Designing a nanobody against a DUF4288 protein

The target is a DUF4288 domain-containing protein from a Hyphomicrobiaceae bacterium, possibly just one domain of it.

Target sequence: MFSWLRRRDEQIYPKDEMGEALYRFCSNPGKLPAEVAVWYDVYFDAEADADAVAKVLEQRRIDVMRDHDEEPNEGYGPWNIDFELPVRARHIDLKMSHDQIGRLVADYRGKIATCDISKWDGDEDE

Starting nanobody (VHH): EVQLVESGGGLVQAGGSLRLSCVASGIDLNSLEMAWYRQPPGNERDWVATIFLDSTYYADSVKGRFTVSRDNAKNTLYLQMNSLEPEDTATYYCWDGSSAIWGQGTLVTVSS

Predicted complex (target, then binder):
């Protein structure tokens, strides 16, 4: 099948970070699920800052994994948190999530290292 | 089990107001993100308004007319809808962003 037969709709998949991520996840708008899982991998220079952000998220019922990365990538501190959010599989919702998480993280001097989209399975037993 | 139940819908004349409620049970409604969506008859579900942390966001079509808010004491998300137009006719749904759970919807009909 020739790739040029599958046009990218830039209204659904704008050419920004979240639009590219959504397009890589599912290039066919008709097959987009209702929600996706957005995985945030975030780094901090200070443990206290990582813990503060984790507590904000945990207070709002988000499970957060904490870790100490002994060899972080250049430009990142060693204190890591990793969490998953369900987000409506539309660019506007993804952008809003990324902007708001970015602001929260930056308020505590952290940096988002990666933001990956995957299938949302849900957790009925939480 | 998490359940969200919307109420407050009904028939209203254009220019009128309604306040929708979304009551949560099985959890505290202190979620990172809560949102309202609407589905006009025969159409797809459209985003209306969101609370994310302490910030609110609105679709252009409702900005200035609708207000989303939350009352933790009542475990309730609200949508105040003013200056209603016939184009606002839809089933309105609330959505909890911590569990990805939808309510069952409440119908709003705006007559001219």
């Amino acid at each position: 099948m020739f790739s040029w037969l599958r046009r990218r709709d830039e209204q659904i998949y704008p050419k920004d970070e979240m639009g590219e991520a959504l397009y890589r996840f599912c290039s066919n708008p008709g097959k987009l699920p209702a929600e996706v899982a957005v995985w945030y991998d975030v780094y901090f220079d200070a443990e206290a800052d990582a813990d503060a952000v984790a507590k904000v998220l945990e207070q709002r019922r988000i499970d957060v994994m904490r870790d100490h990365d002994e060899e972080p990538n250049e430009g990142y501190g060693p204190w890591n948190i990793d969490f998953e959010l369900p987000v409506r599989a539309r660019h506007i919702d993804l952008k809003m999530s990324h902007d708001q998480i970015g602001r929260l993280v930056a308020d505590y001097r952290g940096k988002i290292a990666t933001c990956d989209i995957s299938k949302w399975d849900g957790d009925e037993d939480e | 089990e998490v359940q969200l139940v919307e109420s407050g819908g009904g028939l209203v004349q254009a220019g009128g107001s309604l306040r929708l409620s979304c009551v949560a049970s099985g959890i505290d409604l202190n979620s990172l993100e809560m949102a309202w969506y609407r589905q006009p008859p025969g159409n797809e579900r459209d985003w209306v308004a969101t609370i994310f942390l302490d910030s609110t966001y609105y679709a252009d079509s409702v900005k200035g007319r609708f207000t989303v808010s939350r009352d933790n004491a009542k475990n309730t998300l609200y949508l105040q809808m003013n200056s209603l137009e016939p184009e606002d006719t839809a089933t309105y749904y609330c959505w909890d962003g911590s569990s990805a759970i939808w309510g069952q919807g409440t119908l709003v009909t705006v007559s001219s």

The site combines strand residues (E35, L85 to R88), a helical patch around R60 with nearby loop residue I62, and a helical stretch from I92 to I101. Numbering runs sequentially along each chain, without an antibody scheme. Edited residues always belong to the binder, and the starting design is the first lead. All structures and effects on binding are judgments from a computer model, not measurements.

Trial 1. In CDR2, F52 packs against target S97, Q100 and I101, while Y57 lies on target M96 and hydrogen-bonds to Q100. Is F52->K + Y57->L predicted to improve on the current lead?

Prediction: No, it is a large step backward. The model finds no reliable binding position. Removing both rings probably leaves the helix poorly covered.

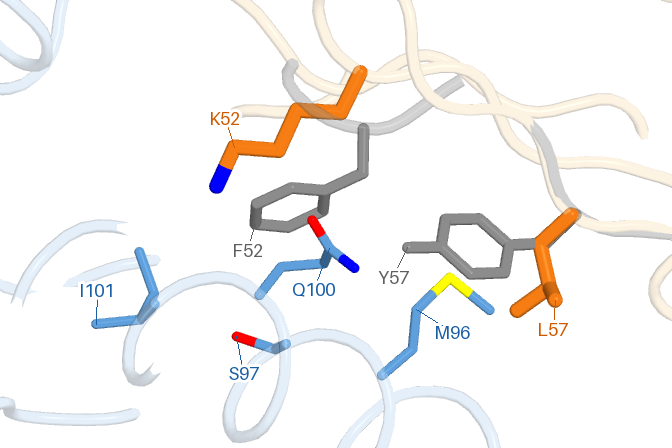
F52->K + Y57->L overlaid on the earlier pose near target M96, S97, Q100 and I101, with old side chains gray, new ones orange and target residues blue. Dashes in these pictures mark polar contacts in a single prediction; the text goes by what most predictions agree on, which may be fewer bonds.

Trial 2. N30 hydrogen-bonds to target R60, and F52 rests on the helix. W95 in CDR3 hydrogen-bonds to target E35 and packs against P86 and R88. Is N30->H + F52->N + W95->E expected to increase affinity?

Prediction: No, a large decrease is expected. The placement becomes uncertain. Two aromatic contacts are given up, and the new glutamate may repel target E35.

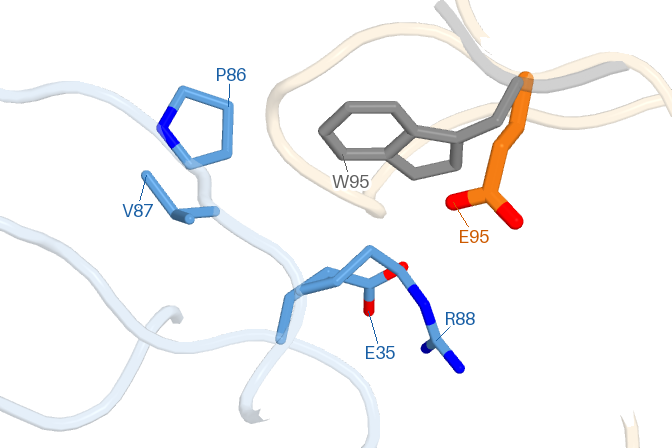
W95->E overlaid on the earlier pose near target E35, P86 and R88.

Trial 3. In CDR1, the D28 backbone and S31 hydrogen-bond to target R61. G97 in CDR3 grazes target P86. Is predicted binding gained or reduced with D28->Q + S31->W + G97->V?

Prediction: Greatly reduced. No dependable complex emerges. All three residues grow, so crowding is plausible, though no single edit can be blamed.

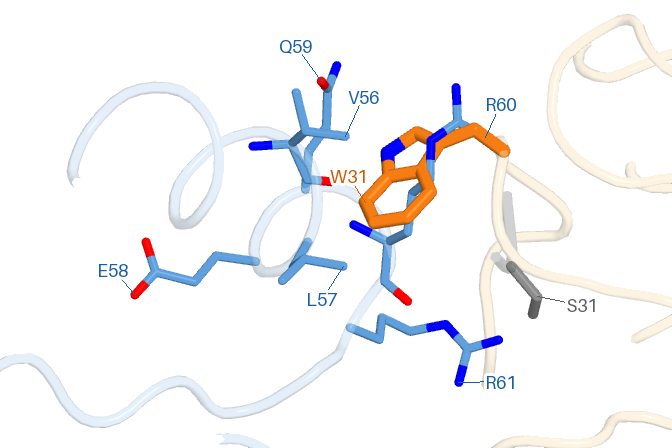
S31->W overlaid on the earlier pose near target Q59, R60 and R61.

Trial 4. N30 bonds to target R60, and F52 contacts target S97, Q100 and I101. Is the N30->S + F52->Y variant expected to hold onto the target as well as before?

Prediction: No, much less well. The model cannot settle on a pose. Tyrosine adds only a hydroxyl, but a snug site may have no room for it.

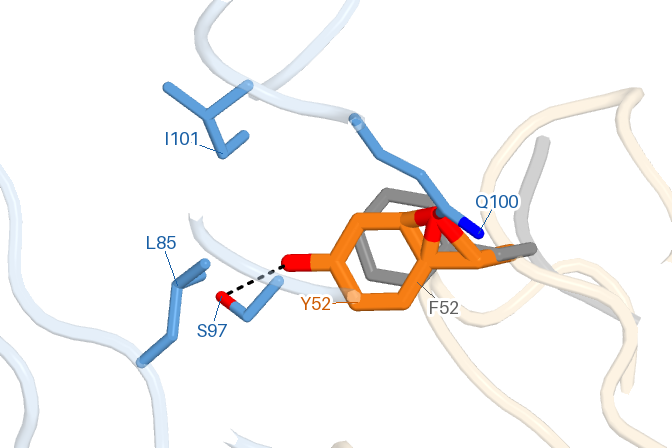
F52->Y with target L85, S97, Q100 and I101.

Trial 5. In CDR1, L32 packs against target L57, R60 and L85, and E33 sits near the like-charged target D93. S55 in CDR2 hydrogen-bonds to target R103. Is L32->W + E33->Y + S55->G predicted to be an improvement?

Prediction: Yes, and it becomes the current lead. The pose shifts, with W32 covering target R60, I62, L85 and P86. Y33 packs on target V87 and hydrogen-bonds to D93 and the R88 backbone, while the G55 backbone bonds to target Q100. F52 trades target I101 for L85 and M96, and binder Y37 loses its bond to D93. Broader packing and replacing a repulsion with a hydrogen bond probably help, though the edits are not separated.

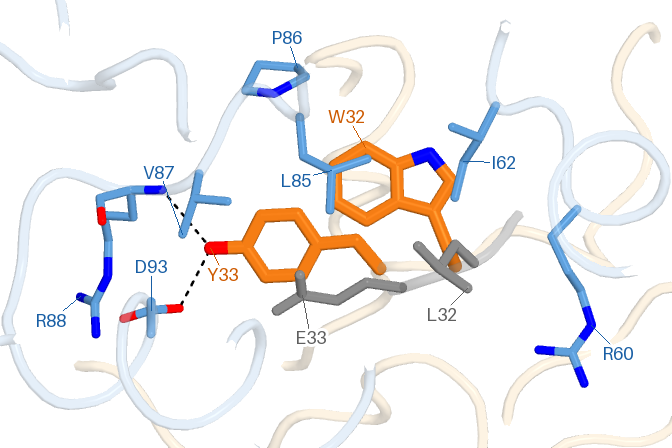
L32->W + E33->Y with target R60, I62, L85 to R88 and D93.

Trial 6. S31 hydrogen-bonds to target R61, and the G55 backbone to target Q100. Is S31->T + G55->R expected to raise affinity?

Prediction: No, a steep drop is expected. The binder docks differently, with T31 only brushing target Q100 and R55 brushing D99. A long side chain may not suit the close backbone approach at 55.

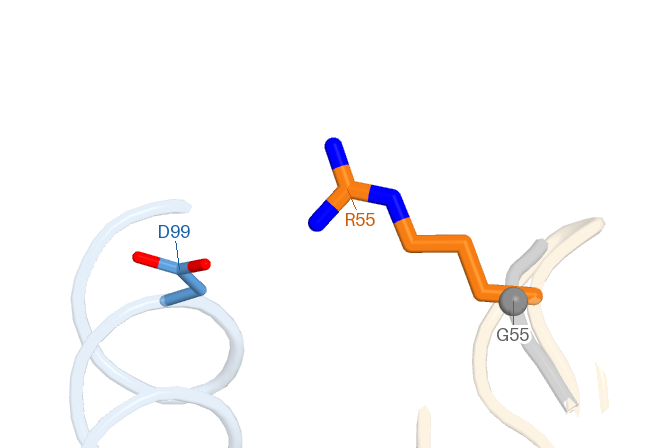
G55->R near target D99, with the earlier binder overlaid on the new pose.

Trial 7. S31 bonds to target R61, while F52 spans target L85, M96, S97 and Q100. Is modelled binding gained or reduced with S31->D + F52->V?

Prediction: Sharply reduced. In a different pose, D31 forms a salt bridge with target R103 and a backbone bond to Q100, while V52 reaches only M96 and Q100. The new charge pair apparently cannot make up for the lost arrangement.

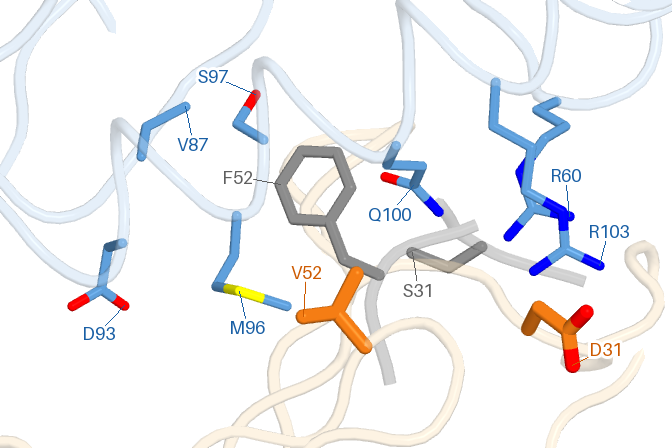
S31->D + F52->V with target R60, M96, Q100 and R103.

Trial 8. M34 in CDR1 has no consistent target contact, and A100 in CDR3 only grazes target E35. Is the M34->L + A100->N variant predicted to hold on as well as before?

Prediction: Yes, and even better, so both edits are kept. L34 still has no steady contact and N100 only grazes target E35. The contacts do not explain the gain.

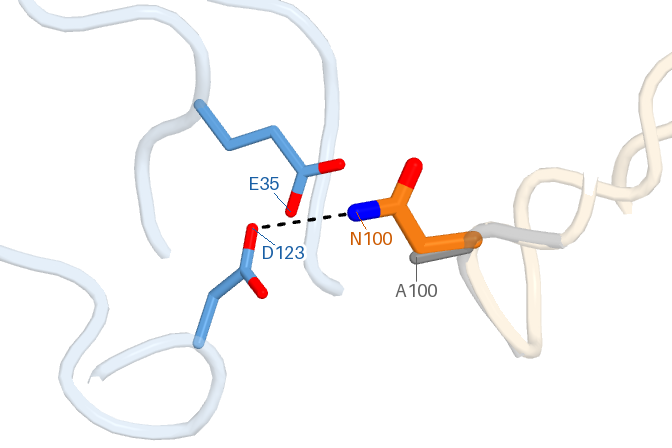
A100->N with target E35 and D123.

Trial 9. D54 forms a salt bridge with target R60. G55 and Y57 hydrogen-bond to target Q100, and Y57 also covers M96. Is D54->N + G55->K + Y57->W predicted to improve on the current lead?

Prediction: No, it falls far behind. No convincing pose is found. Losing the charge pair while enlarging two residues probably unsettles CDR2.

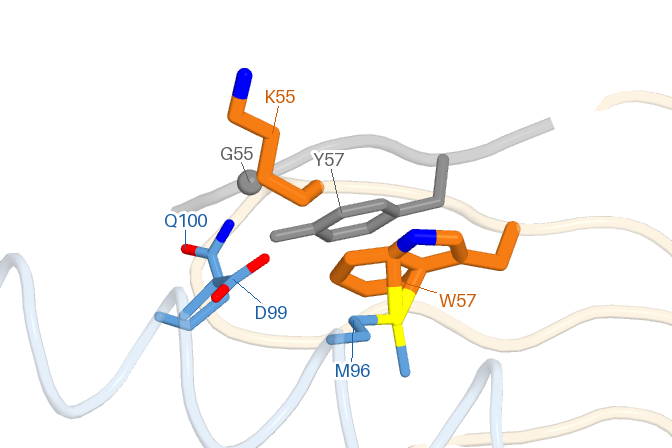
G55->K + Y57->W with target M96, D99 and Q100.

Trial 10. N30 bonds to target R60, F52 lies between target L85 and the M96 helix, and G55 bonds to target Q100. Is N30->H + F52->G + G55->M expected to increase affinity?

Prediction: No, a large decrease is expected. The binder has no reliable placement. Glycine at 52 likely leaves a cavity, and methionine may crowd position 55.

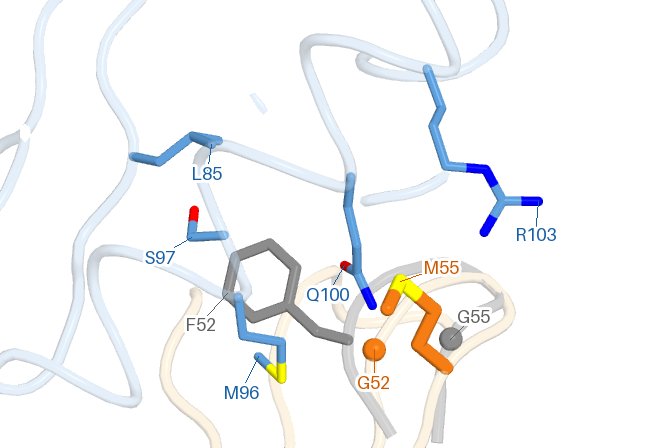
F52->G + G55->M with target L85, M96, Q100 and R103.

Trial 11. Y57 packs against target M96 and Q100 and bonds to the latter, while N100 lightly touches target E35. Is predicted binding gained or reduced with Y57->G + N100->F?

Prediction: Greatly reduced. F100 finds target W120 and G122, but G57 scarcely reaches M96. Other contacts rearrange, with binder W47 leaving M96 and W32 leaving R60. Packing at the rim seems a poor exchange for coverage of the helix.

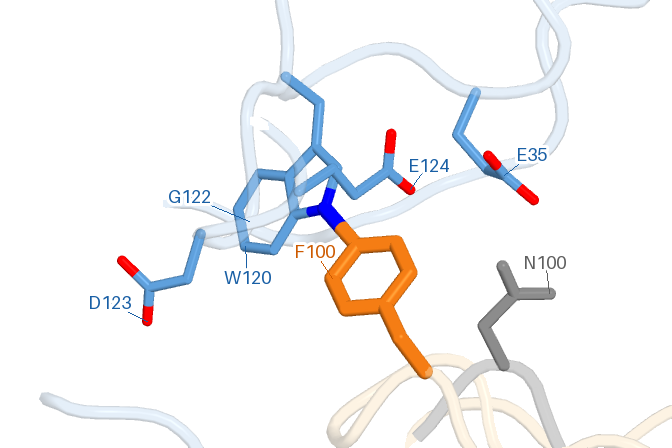
N100->F with target E35, W120 and G122.

Trial 12. N30 hydrogen-bonds to target R60, which S31 now only brushes. Is the N30->S + S31->I variant expected to hold on as well as before?

Prediction: Yes, and better, making it the current lead. S30 has no steady contact, but I31 packs against target R60, plausibly along the nonpolar part of its side chain. Binder R70 no longer sits near that like charge. D54 gains a backbone bond to target Q100, and W95 packs on target E35. Since N30->S is tolerated here, F52->Y looks the likelier culprit in trial 4.

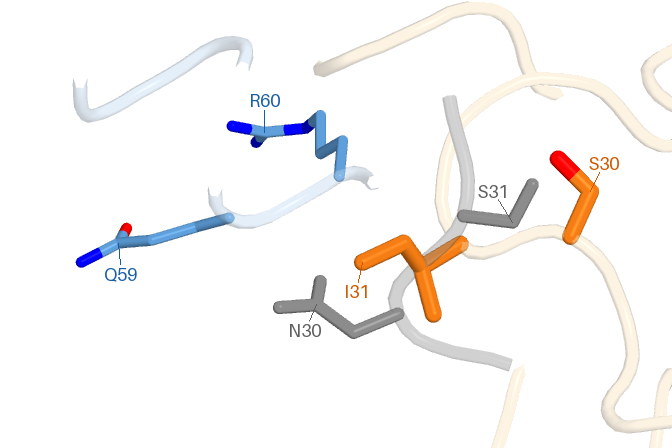
N30->S + S31->I with target Q59 and R60.

Trial 13. I31 rests on target R60. Y33 packs on target V87 and bonds to D93 and the R88 backbone. Is I31->W + Y33->N predicted to be an improvement?

Prediction: No, it is a major step backward. W31 still packs on target R60, but N33 merely grazes P86, and binder W95 loses its packing on E35. Asparagine is probably too short to replace tyrosine, though the bulk at 31 may also contribute.

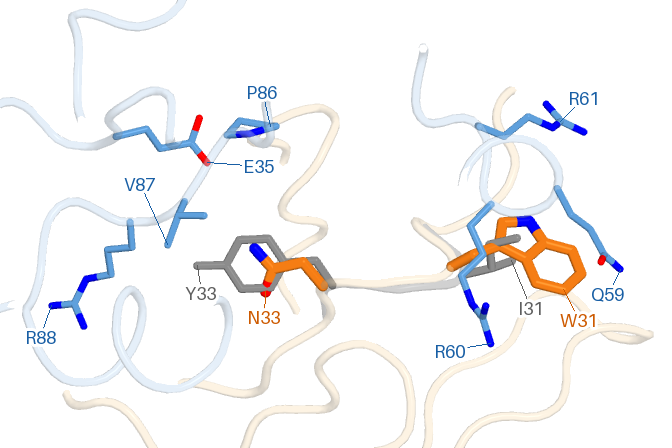
I31->W + Y33->N with target R60, P86, V87 and R88.

Trial 14. W32 covers target R60, I62, L85 and P86, and Y33 links target V87, R88 and D93. Is W32->E + Y33->R expected to raise affinity?

Prediction: No, a large loss is expected. No trustworthy pose results. Although the new charges could complement target R60 and D93, they probably suit the nonpolar strand surface poorly.

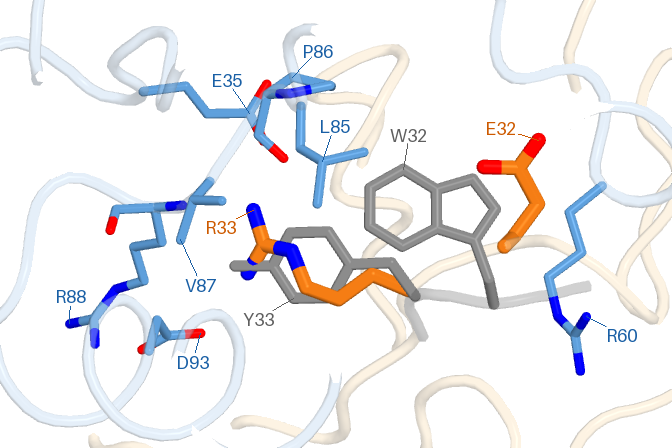
W32->E + Y33->R overlaid on the earlier pose near target R60, L85 to R88 and D93.

Trial 15. The G55 backbone bonds to target Q100, and S98 in CDR3 brushes target P86. Is modelled binding gained or reduced with G55->L + S98->R?

Prediction: Much reduced. L55 packs on target Q100 and R103, while R98 barely reaches R61 and P86. The backbone bonds from binder positions 54 and 55 to Q100 disappear, as does W95's packing on target E35. Leucine may prop the loop away from the helix.

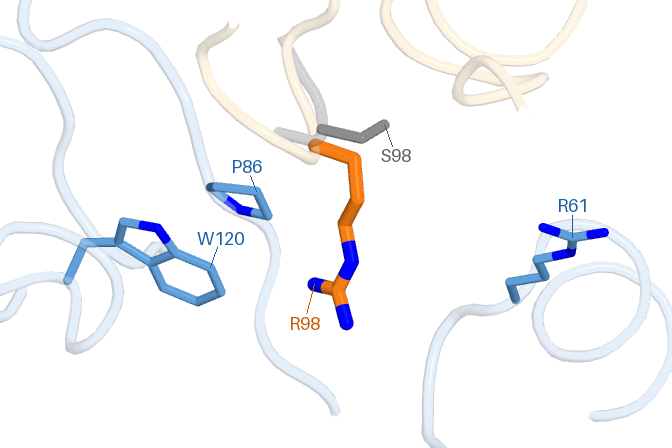
S98->R with target R61, P86 and W120.

Trial 16. F52 now contacts target L85, V87, M96, S97 and Q100. D54 pairs with target R60 and bonds to Q100, while G97 grazes target E35 and P86. Is F52->Y + D54->N + G97->H predicted to hold on as well as before?

Prediction: No, far less well. The docking becomes uncertain. A buried hydroxyl, a lost salt bridge and added bulk could each contribute.

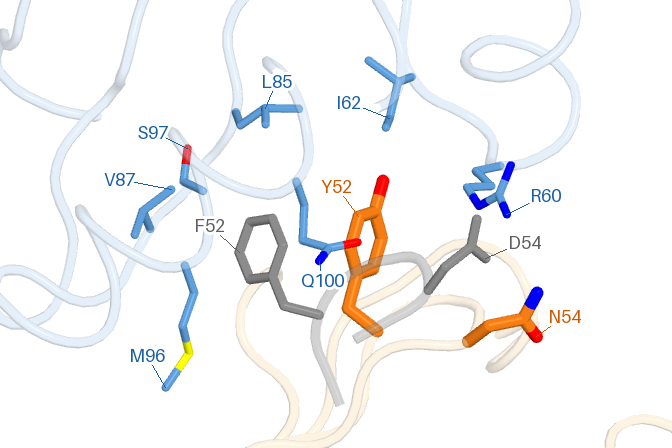
F52->Y + D54->N overlaid on the earlier pose near target R60, L85, V87 and M96.

Trial 17. F52 sits between the target's strand and helix, D54 pairs with target R60, and W95 packs on target E35 and R88. Is F52->Y + D54->R + W95->F predicted to improve on the current lead?

Prediction: No, it is far worse. The model finds no secure placement. Arginine at 54 would face the like-charged target R60, probably compounding the changes to both rings.

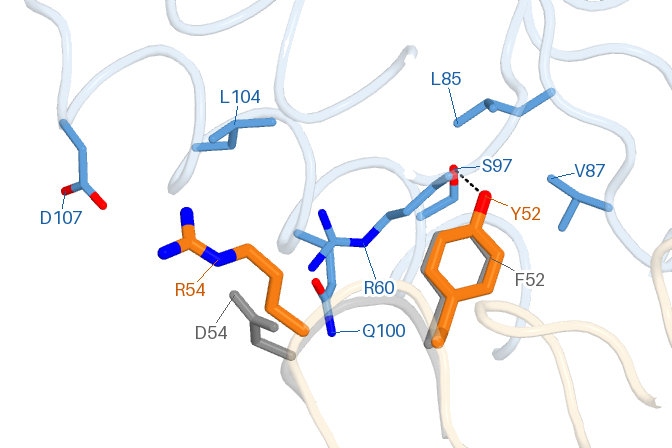
F52->Y + D54->R with target R60, L85, V87 and Q100.

Trial 18. D54 forms a salt bridge with target R60, and both D54 and G55 bond to target Q100 through their backbones. Is D54->A + G55->D expected to increase affinity?

Prediction: No, a large decrease is expected. The pose shifts, neither new residue keeps steady contact, and F52 loses target L85 and V87. The acid apparently cannot do its job from the neighboring position.

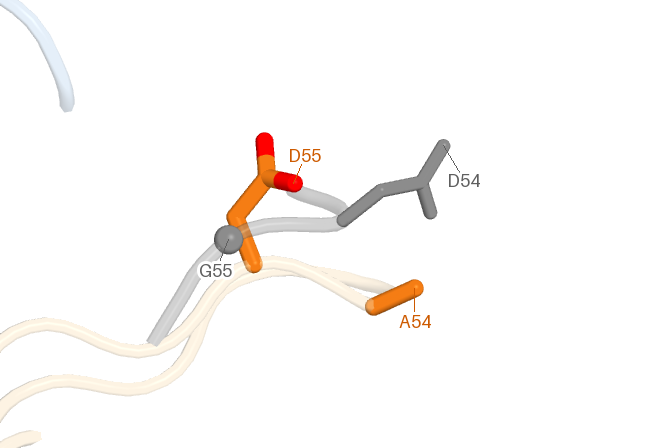
D54->A + G55->D, with the earlier binder overlaid on the new pose.

Trial 19. W32 lies across target R60, I62, L85 and P86, beside Y33 with its bonds to target R88 and D93. Is predicted binding gained or reduced with W32->F + Y33->Q?

Prediction: Greatly reduced. No reliable complex is found. A smaller ring and a flexible amide probably cannot reproduce the pair's packing and hydrogen bonds.

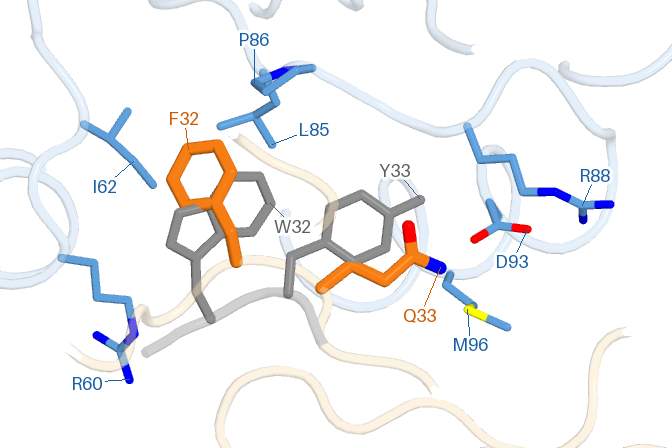
W32->F + Y33->Q overlaid on the earlier pose near target R60, I62, L85, R88 and D93.

The best design is the lead from trial 12, carrying N30->S + S31->I + L32->W + E33->Y + M34->L + S55->G + A100->N. Its modelled interface is confident, and it is predicted to bind far better than the start.

Final sequence: EVQLVESGGGLVQAGGSLRLSCVASGIDLSIWYLAWYRQPPGNERDWVATIFLDGTYYADSVKGRFTVSRDNAKNTLYLQMNSLEPEDTATYYCWDGSSNIWGQGTLVTVSS

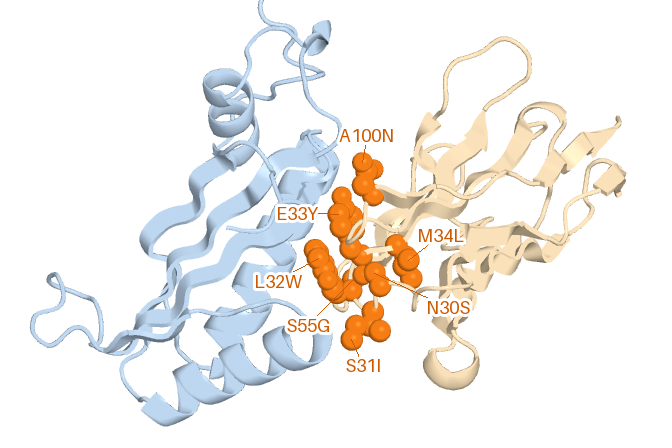
The final complex, with the target pale blue, the binder pale orange and side chains that differ from the start as orange spheres.

Because every trial combines edits, the preferences at individual positions are inferences. In CDR1, the predictions favor a branched nonpolar I31 against target R60, a broad W32 over target I62, L85 and P86, and Y33 to pack on target V87 while bonding to R88 and D93. In CDR2, they favor the plain ring of F52 between strand and helix, an acidic D54 for target R60, glycine at 55 so the backbone can approach target Q100, and Y57 over M96 and Q100. Binder W47, T50 and L53 add packing along that helix, while Y37 and W95 meet target R88.

The predictions weigh against replacing F52, even with tyrosine, removing the charge at 54, putting larger side chains at 55, and exchanging the rings at 32, 33 or 57 for smaller or charged residues.